# Side-chain preferences at an antibody–toxin interface

The target is a RelE/ParE family toxin of a bacterial type II toxin-antitoxin system.

Target sequence: MSFEVDTIPNFEREAKRLKKKYSSLKNELTLLIEELENNPLQGTPLKNSFYKIRLSIKSKGKGKRGGARVITLVKVVAQKVYLVSIYDKSEQSDIDEAELGRIILELT

Starting antibody Fv, with VH and VL each numbered sequentially: VH: QVQLVQSGAEVKKPGASVKVSCKASGYTFTRYDINWVRQAPGQGLEWMGEILVGAGDAYYDEKFQGRVTMTRDTSISTAYMELSRLRSDDTAVYYCARSDRLGLDGMDYWGQGTTVTVSS VL: DIQMTQSPSFLSASVGDRVTITCRASQSIYGLLAWYQQKPEKAPKRLIYKASTLQSGVPSRFSGSGSGTEFTLTISSLQPEDFATYYCQQDTGVSPTFGQGTKLEIK

Every structure and binding outcome described here comes from computation rather than experiment.

## CDR-H3 and neighbouring loops

The first mutant carries leucine in place of VH Tyr59, arginine in place of VH Gly103, glutamine in place of VH Gly106 and serine in place of VL Gly93. In the parent sequence, VH Tyr59 rests against target Lys16 and the VH Gly103 backbone hydrogen-bonds to Lys26 (residues without a chain label are the target's). Computed binding goes down sharply, and no reliable complex emerges. Arginine may crowd CDR-H3, although no change is isolated.

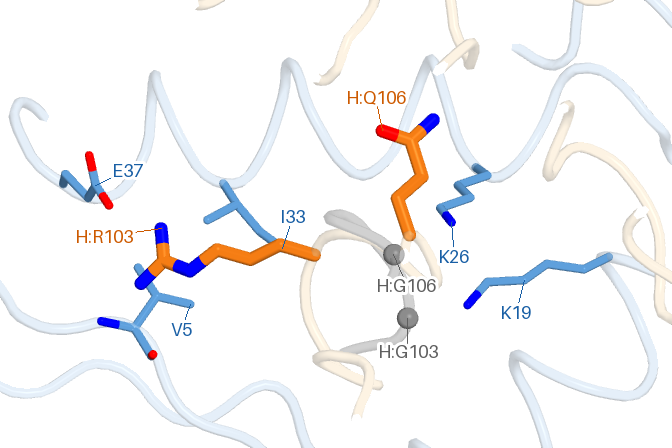
Arginine and glutamine in place of VH Gly103 and VH Gly106, overlaid on the parent pose near Lys19, Lys26 and Ile33, with old side chains gray, new ones orange and target residues blue. Dashes in these pictures mark polar contacts in a single prediction; the discussion ignores those that don't recur across predictions.

Serine in place of VH Gly103 is paired with aspartate in place of VL Val94, which lies against Lys19 and Lys20. The pair is predicted to be damaging. The bond to Lys26 survives, but aspartate loses Lys19 and VH Leu102 leaves Ile33, suggesting looser packing.

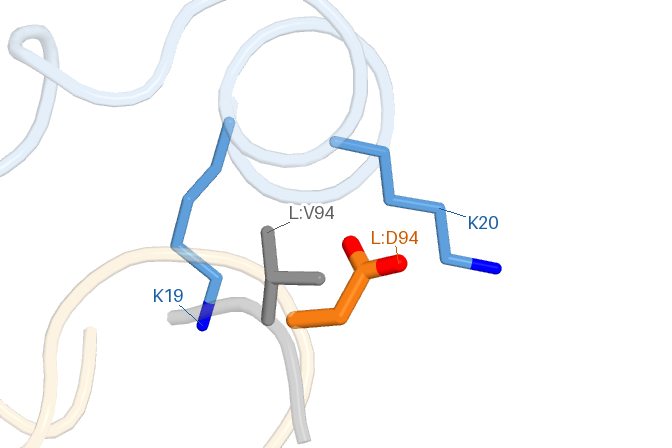
Aspartate in place of VL Val94, with Lys19 and Lys20.

Lysine in place of VH Arg101 alters a residue that forms salt bridges with Asp6 and Glu12 and both packs and hydrogen-bonds with Thr7. Computed binding goes down. Lysine keeps the polar contacts, so the cost may lie in lost Thr7 packing and a broken bridge between VL Lys50 and Glu34.

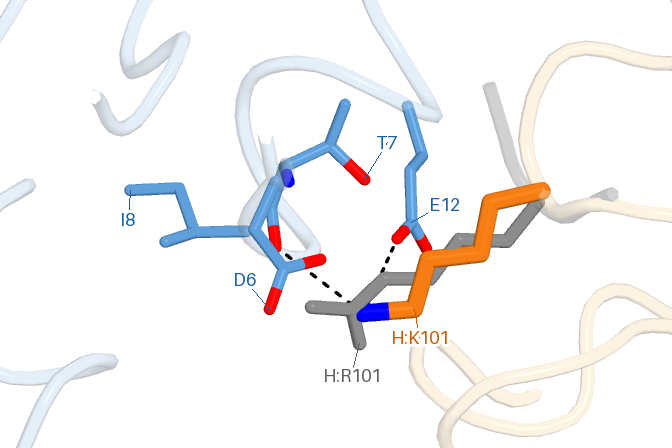
Lysine in place of VH Arg101, with Asp6, Thr7 and Glu12.

Glutamate in place of VH Arg101 comes with valine for VH Gly54, near Pro9, glutamine for VH Tyr59, and asparagine for VL Leu32, which contacts Lys26 and Asn27. This mutant is predicted to be severely damaging and cannot be placed with confidence. Repulsion of glutamate by Asp6 and Glu12 plausibly contributes.

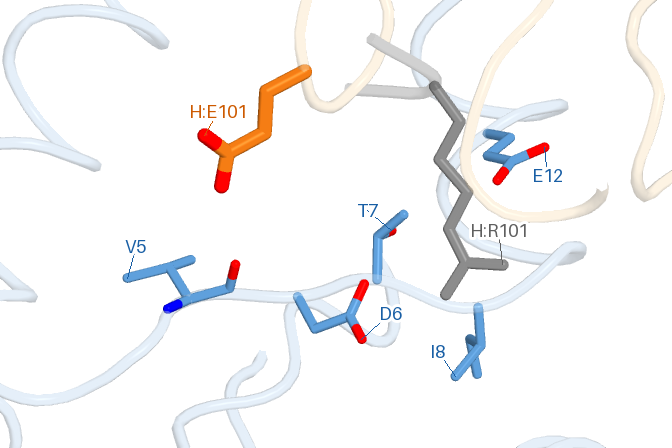
Glutamate in place of VH Arg101, overlaid on the parent pose near Asp6 and Glu12.

With tryptophan in place of VH Glu50, the CDR-H2 salt-bridge partner of Lys16, computed binding goes down steeply. No dependable binding mode remains, perhaps because of the lost charge, the bulky ring or both.

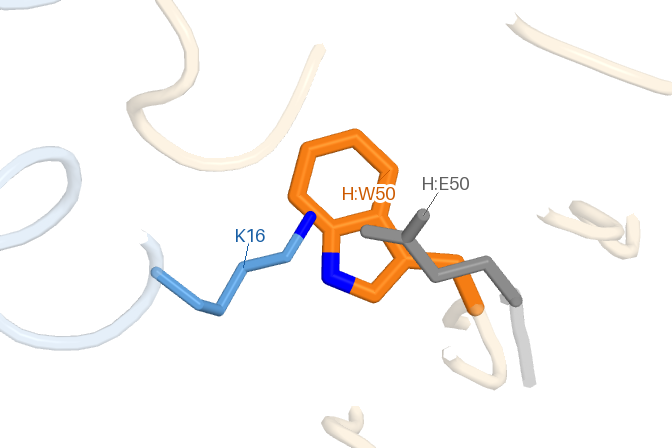
Tryptophan in place of VH Glu50, with Lys16.

Phenylalanine in place of VH Leu104 enlarges a side chain seated on Thr30 and Ile33. The change is predicted to be damaging. The ring retains only Thr30 and apparently fits this helix less well.

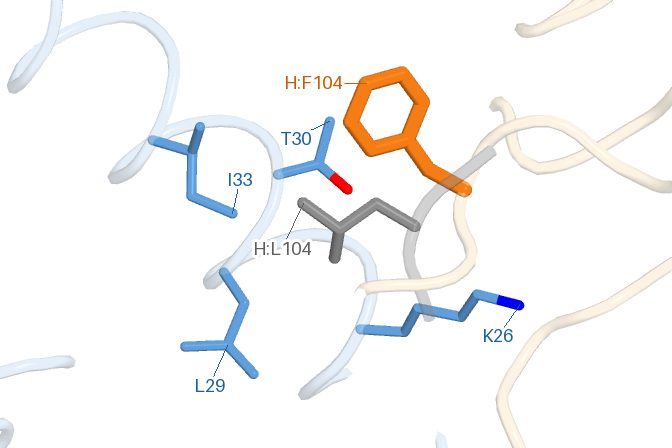
Phenylalanine in place of VH Leu104, with Thr30 and Ile33.

## Around target Glu12 and Lys26

Glycine in place of VH Ala55, which contacts Arg13, accompanies phenylalanine in place of VL Leu32, on Lys26 and Asn27. Computed binding goes up, and this mutant becomes the parent sequence. Phenylalanine keeps the same partners, glycine only grazes Pro9, and VL Lys50 loses Glu34, so the contacts do not explain the gain.

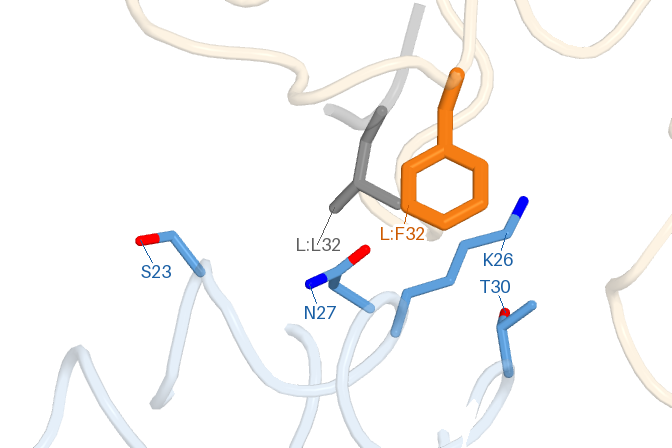
Phenylalanine in place of VL Leu32, with Lys26 and Asn27.

Asparagine in place of VH Asp33 neutralizes a carboxylate close to Glu12. It is predicted to be advantageous and is carried forward. The amide hydrogen-bonds to Glu12, probably turning repulsion into attraction. VH Arg101 also gains a bridge to Glu12 while releasing Asp6 and the Thr7 backbone.

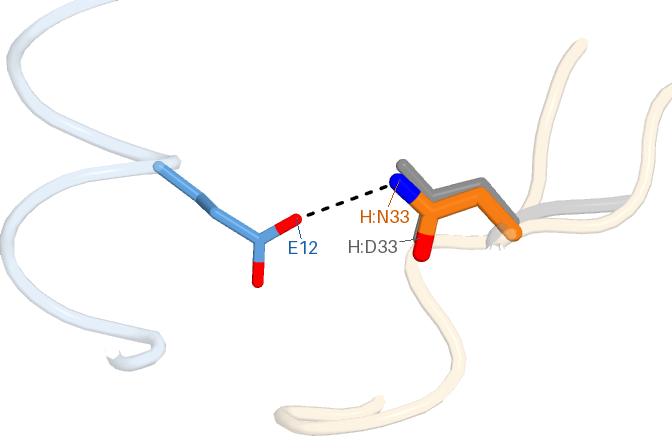
Asparagine in place of VH Asp33, with Glu12.

Lysine in place of VH Arg101 now returns, with leucine in place of VL Phe32 and asparagine in place of both VL Asp91 and VL Thr92. The aspartate bridges to Lys26, which the threonine scarcely reaches. Computed binding goes up, and all these changes enter the parent sequence.

VL Asn92 hydrogen-bonds to Lys19 and the Ser23 backbone, while VL Asn91 keeps only a backbone bond to Lys26. VH Lys101 engages Asp6, Thr7 and Glu12, although VH Asn33 loses its bond. Because lysine alone fared poorly earlier, the VL Asn92 network is an attractive but unisolated explanation.

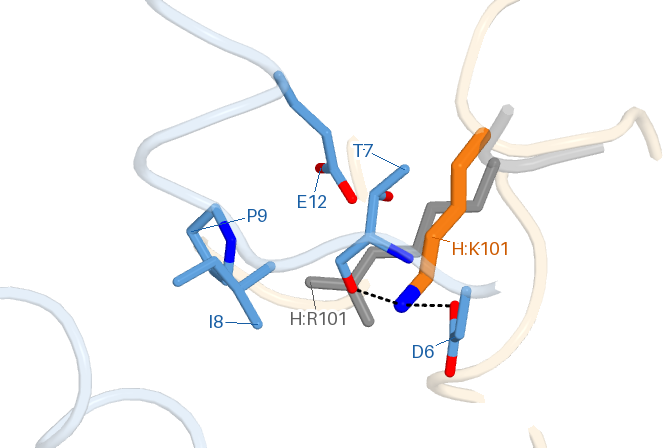
Lysine in place of VH Arg101, with Asp6, Thr7 and Glu12.

## CDR-H2 and CDR-L3

Methionine in place of VH Gly55, which only brushes Pro9, is predicted to be damaging. It packs against Pro9, Glu12 and Arg13, yet glycine's small size or backbone freedom may matter more than added contact.

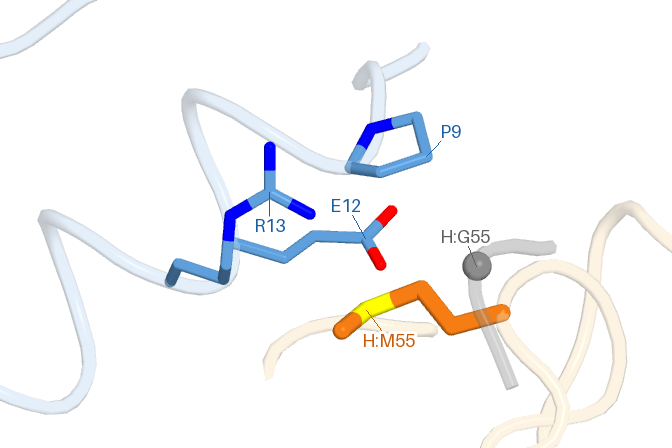
Methionine in place of VH Gly55, with Pro9, Glu12 and Arg13.

The next mutant puts isoleucine in place of VL Asn92, the partner of Lys19 and Ser23, with aspartate for VL Asn91, alanine for VH Gly55 and glutamate for VH Asp100, which lacks a stable target contact. Computed binding goes down markedly. Aspartate restores the Lys26 salt bridge, but isoleucine merely leans on Ser23, and the lost hydrogen bonds may outweigh that recovery.

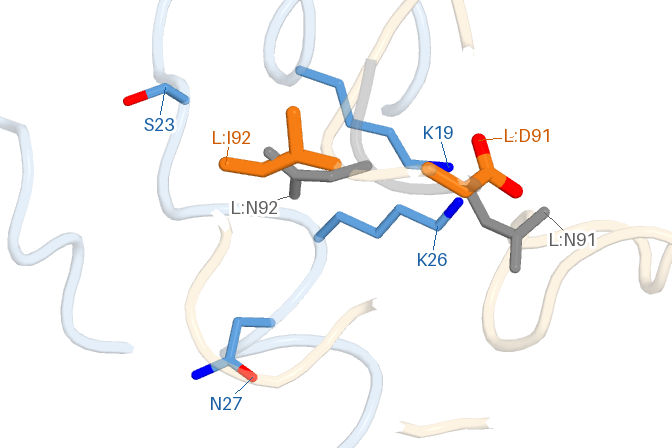
Isoleucine and aspartate in place of VL Asn92 and VL Asn91, with Lys19, Ser23 and Lys26.

Tyrosine in place of VL Val94, now resting on Lys20, is predicted to be tolerated but is not retained. The ring also reaches Lys16 without evident benefit, suggesting spare room here.

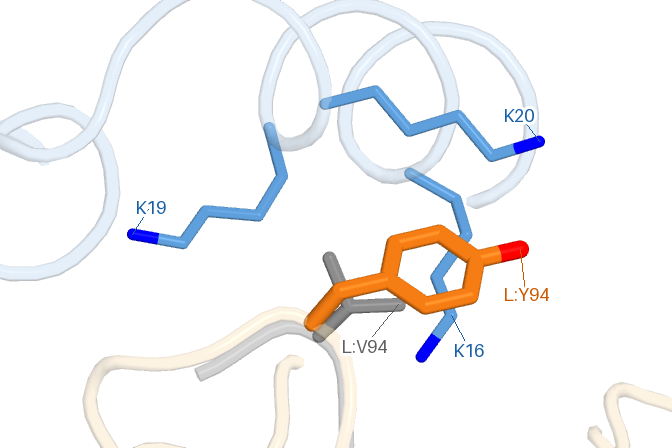
Tyrosine in place of VL Val94, with Lys16 and Lys20.

Phenylalanine stands next in place of both VL Leu32, against Lys26, and the hydrogen-bonding VL Asn92. The combination is predicted to be highly damaging. VL Phe92 contacts Ser23 and Lys26 and keeps its backbone bond to Lys19, but the side-chain bonds vanish, as do contacts elsewhere. Since VL Phe32 belonged to an earlier improvement, VL position 92 is the likelier cause.

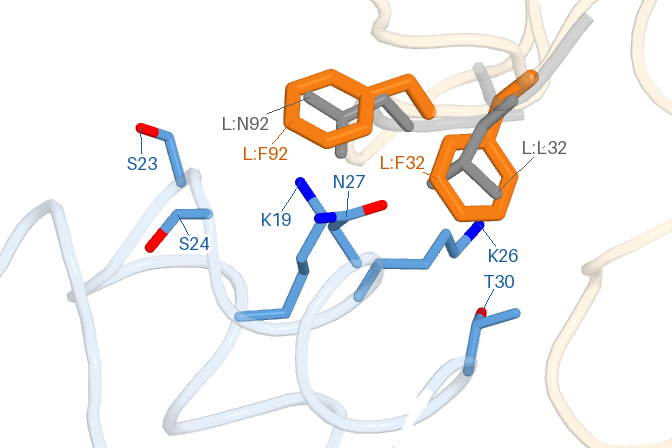
Phenylalanine in place of VL Asn92 and VL Leu32, with Lys19, Ser23, Lys26 and Asn27.

Glutamate in place of VH Gly54, beside Pro9, joins threonine in place of VL Val94, on Lys20. Computed binding is essentially unchanged, and the parent sequence stays. Glutamate packs against Pro9 but approaches the like charge of Glu12, effects that may cancel, while threonine hardly meets Lys20.

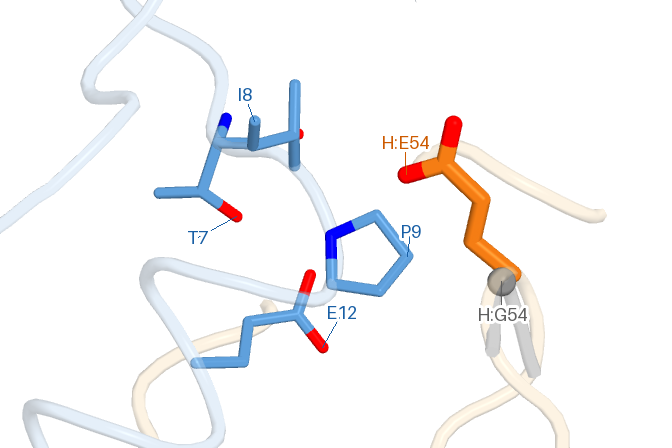
Glutamate in place of VH Gly54, with Pro9 and Glu12.

When threonine in place of VH Gly55, near Pro9, is combined with isoleucine in place of VH Leu104, now on Lys26, computed binding goes down. Threonine contacts Pro9, isoleucine shifts to Thr30, and VH Arg31 stops packing against Asp6. Either β-branched residue could disturb its loop.

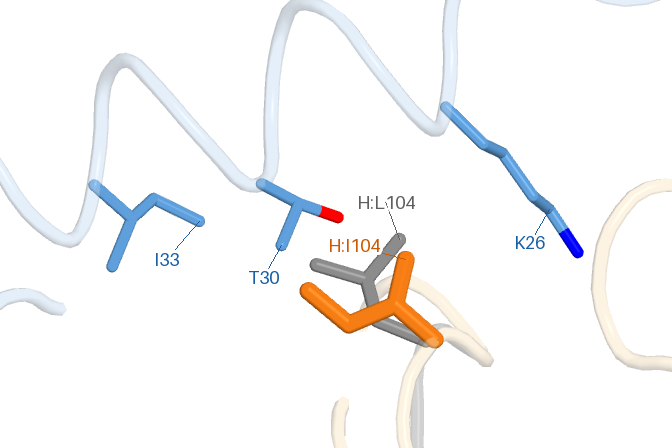
Isoleucine in place of VH Leu104, with Lys26 and Thr30.

## Salt bridges and backbone contacts

Glycine in place of VH Asp57, which bridges to Arg13, comes with leucine for VL Tyr30, which covers Ser24 and Asn27. The mutant also has leucine for VH Gly103 and isoleucine for VL Gly93, both backbone partners of Lys26. Computed binding goes down drastically, leaving no trustworthy complex. The missing bridge and crowding around Lys26 are both possible causes.

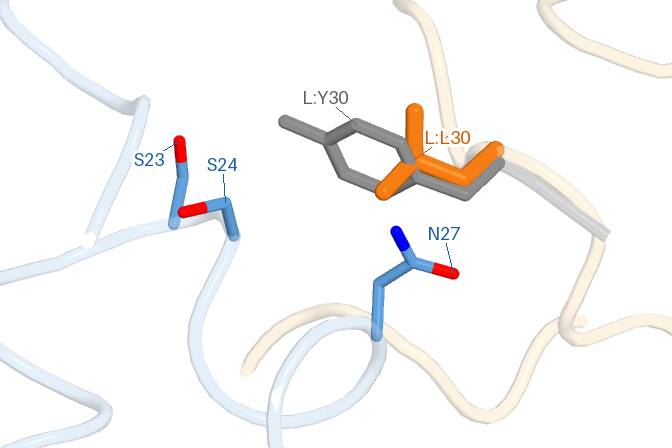
Leucine in place of VL Tyr30, overlaid on the parent pose near Ser24 and Asn27.

Glutamine in place of VL Asn92, aspartate in place of VL Gly93 and glutamate in place of VL Val94 alter the stretch touching Lys19, Lys20, Ser23 and Lys26, alongside methionine for VH Gly55. Together they are predicted to be strongly damaging. Glutamate bridges to Lys16, Lys19 and Lys26, but glutamine loses Lys19. The new charge pairs apparently cannot offset that loss and a methionine already unfavorable alone.

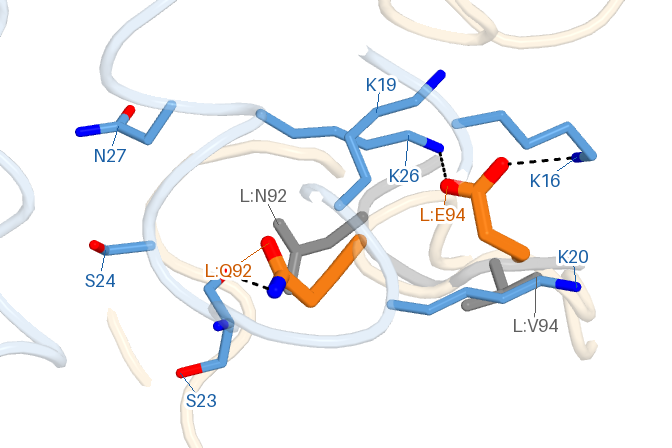
Glutamate and glutamine in place of VL Val94 and VL Asn92, with Lys16, Lys19, Ser23 and Lys26.

Lysine in place of VH Arg31, which engages Glu4, Asp6 and the Val5 backbone, is paired with glycine in place of VH Glu50, the partner of Lys16. Computed binding goes down heavily, and the model finds no convincing arrangement. Tryptophan at VH position 50 behaved similarly, which points toward the missing carboxylate, although losing arginine may contribute.

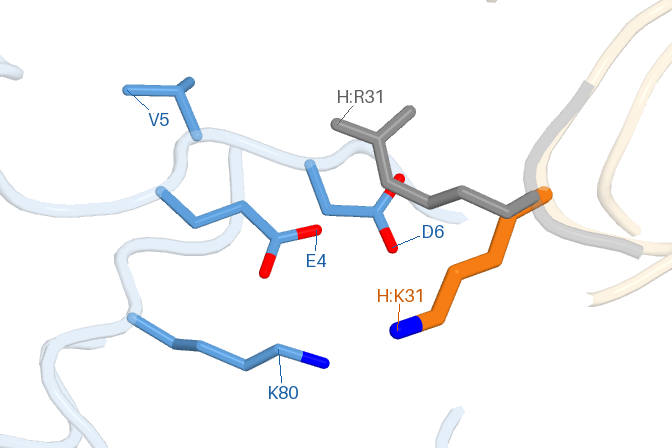
Lysine in place of VH Arg31, overlaid on the parent pose near Glu4, Val5 and Asp6.

## The interface as a whole

The best design has VH Asn33, VH Gly55, VH Lys101, VL Asn91 and VL Asn92 as its net changes. Its interface is confidently modelled, and its predicted binding is far better than at the start.

Final sequence: VH: QVQLVQSGAEVKKPGASVKVSCKASGYTFTRYNINWVRQAPGQGLEWMGEILVGGGDAYYDEKFQGRVTMTRDTSISTAYMELSRLRSDDTAVYYCARSDKLGLDGMDYWGQGTTVTVSS VL: DIQMTQSPSFLSASVGDRVTITCRASQSIYGLLAWYQQKPEKAPKRLIYKASTLQSGVPSRFSGSGSGTEFTLTISSLQPEDFATYYCQQNNGVSPTFGQGTKLEIK

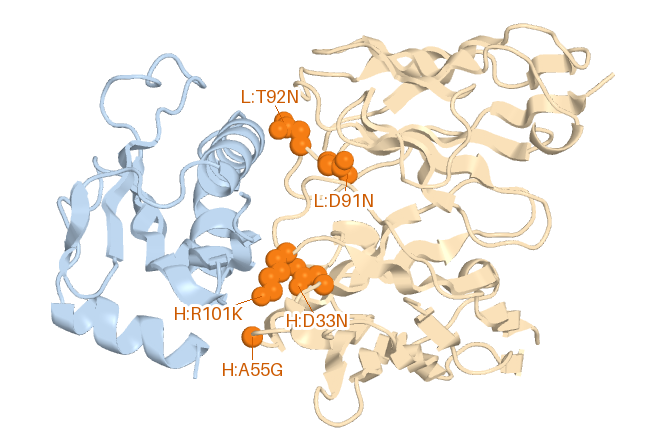
The final complex, with the target pale blue, the binder pale orange and side chains that differ from the start as orange spheres.

The predictions favor a binder that matches the target's charges locally. Basic residues at VH 31 and VH 101 face the acidic patch of Glu4, Asp6 and Glu12, with a neutral amide preferred to an acid at VH 33. Acids at VH 50 and VH 57 meet Lys16 and Arg13. VH Tyr59, VH Leu102, VH Leu104, VL Tyr30 and VL Leu32 supply packing.

On the evidence of combined changes, the predictions also favor asparagine at VL 92, bonding to Lys19 and Ser23, and glycine at VH 103 and VL 93, beside Lys26. VL 94 accepts varied neutral side chains. The predictions argue against enlarging VH Gly55, replacing VH Glu50 or VH Leu104, and placing an acid at VH 101 or a hydrophobic residue at VL 92, even when new contacts appear.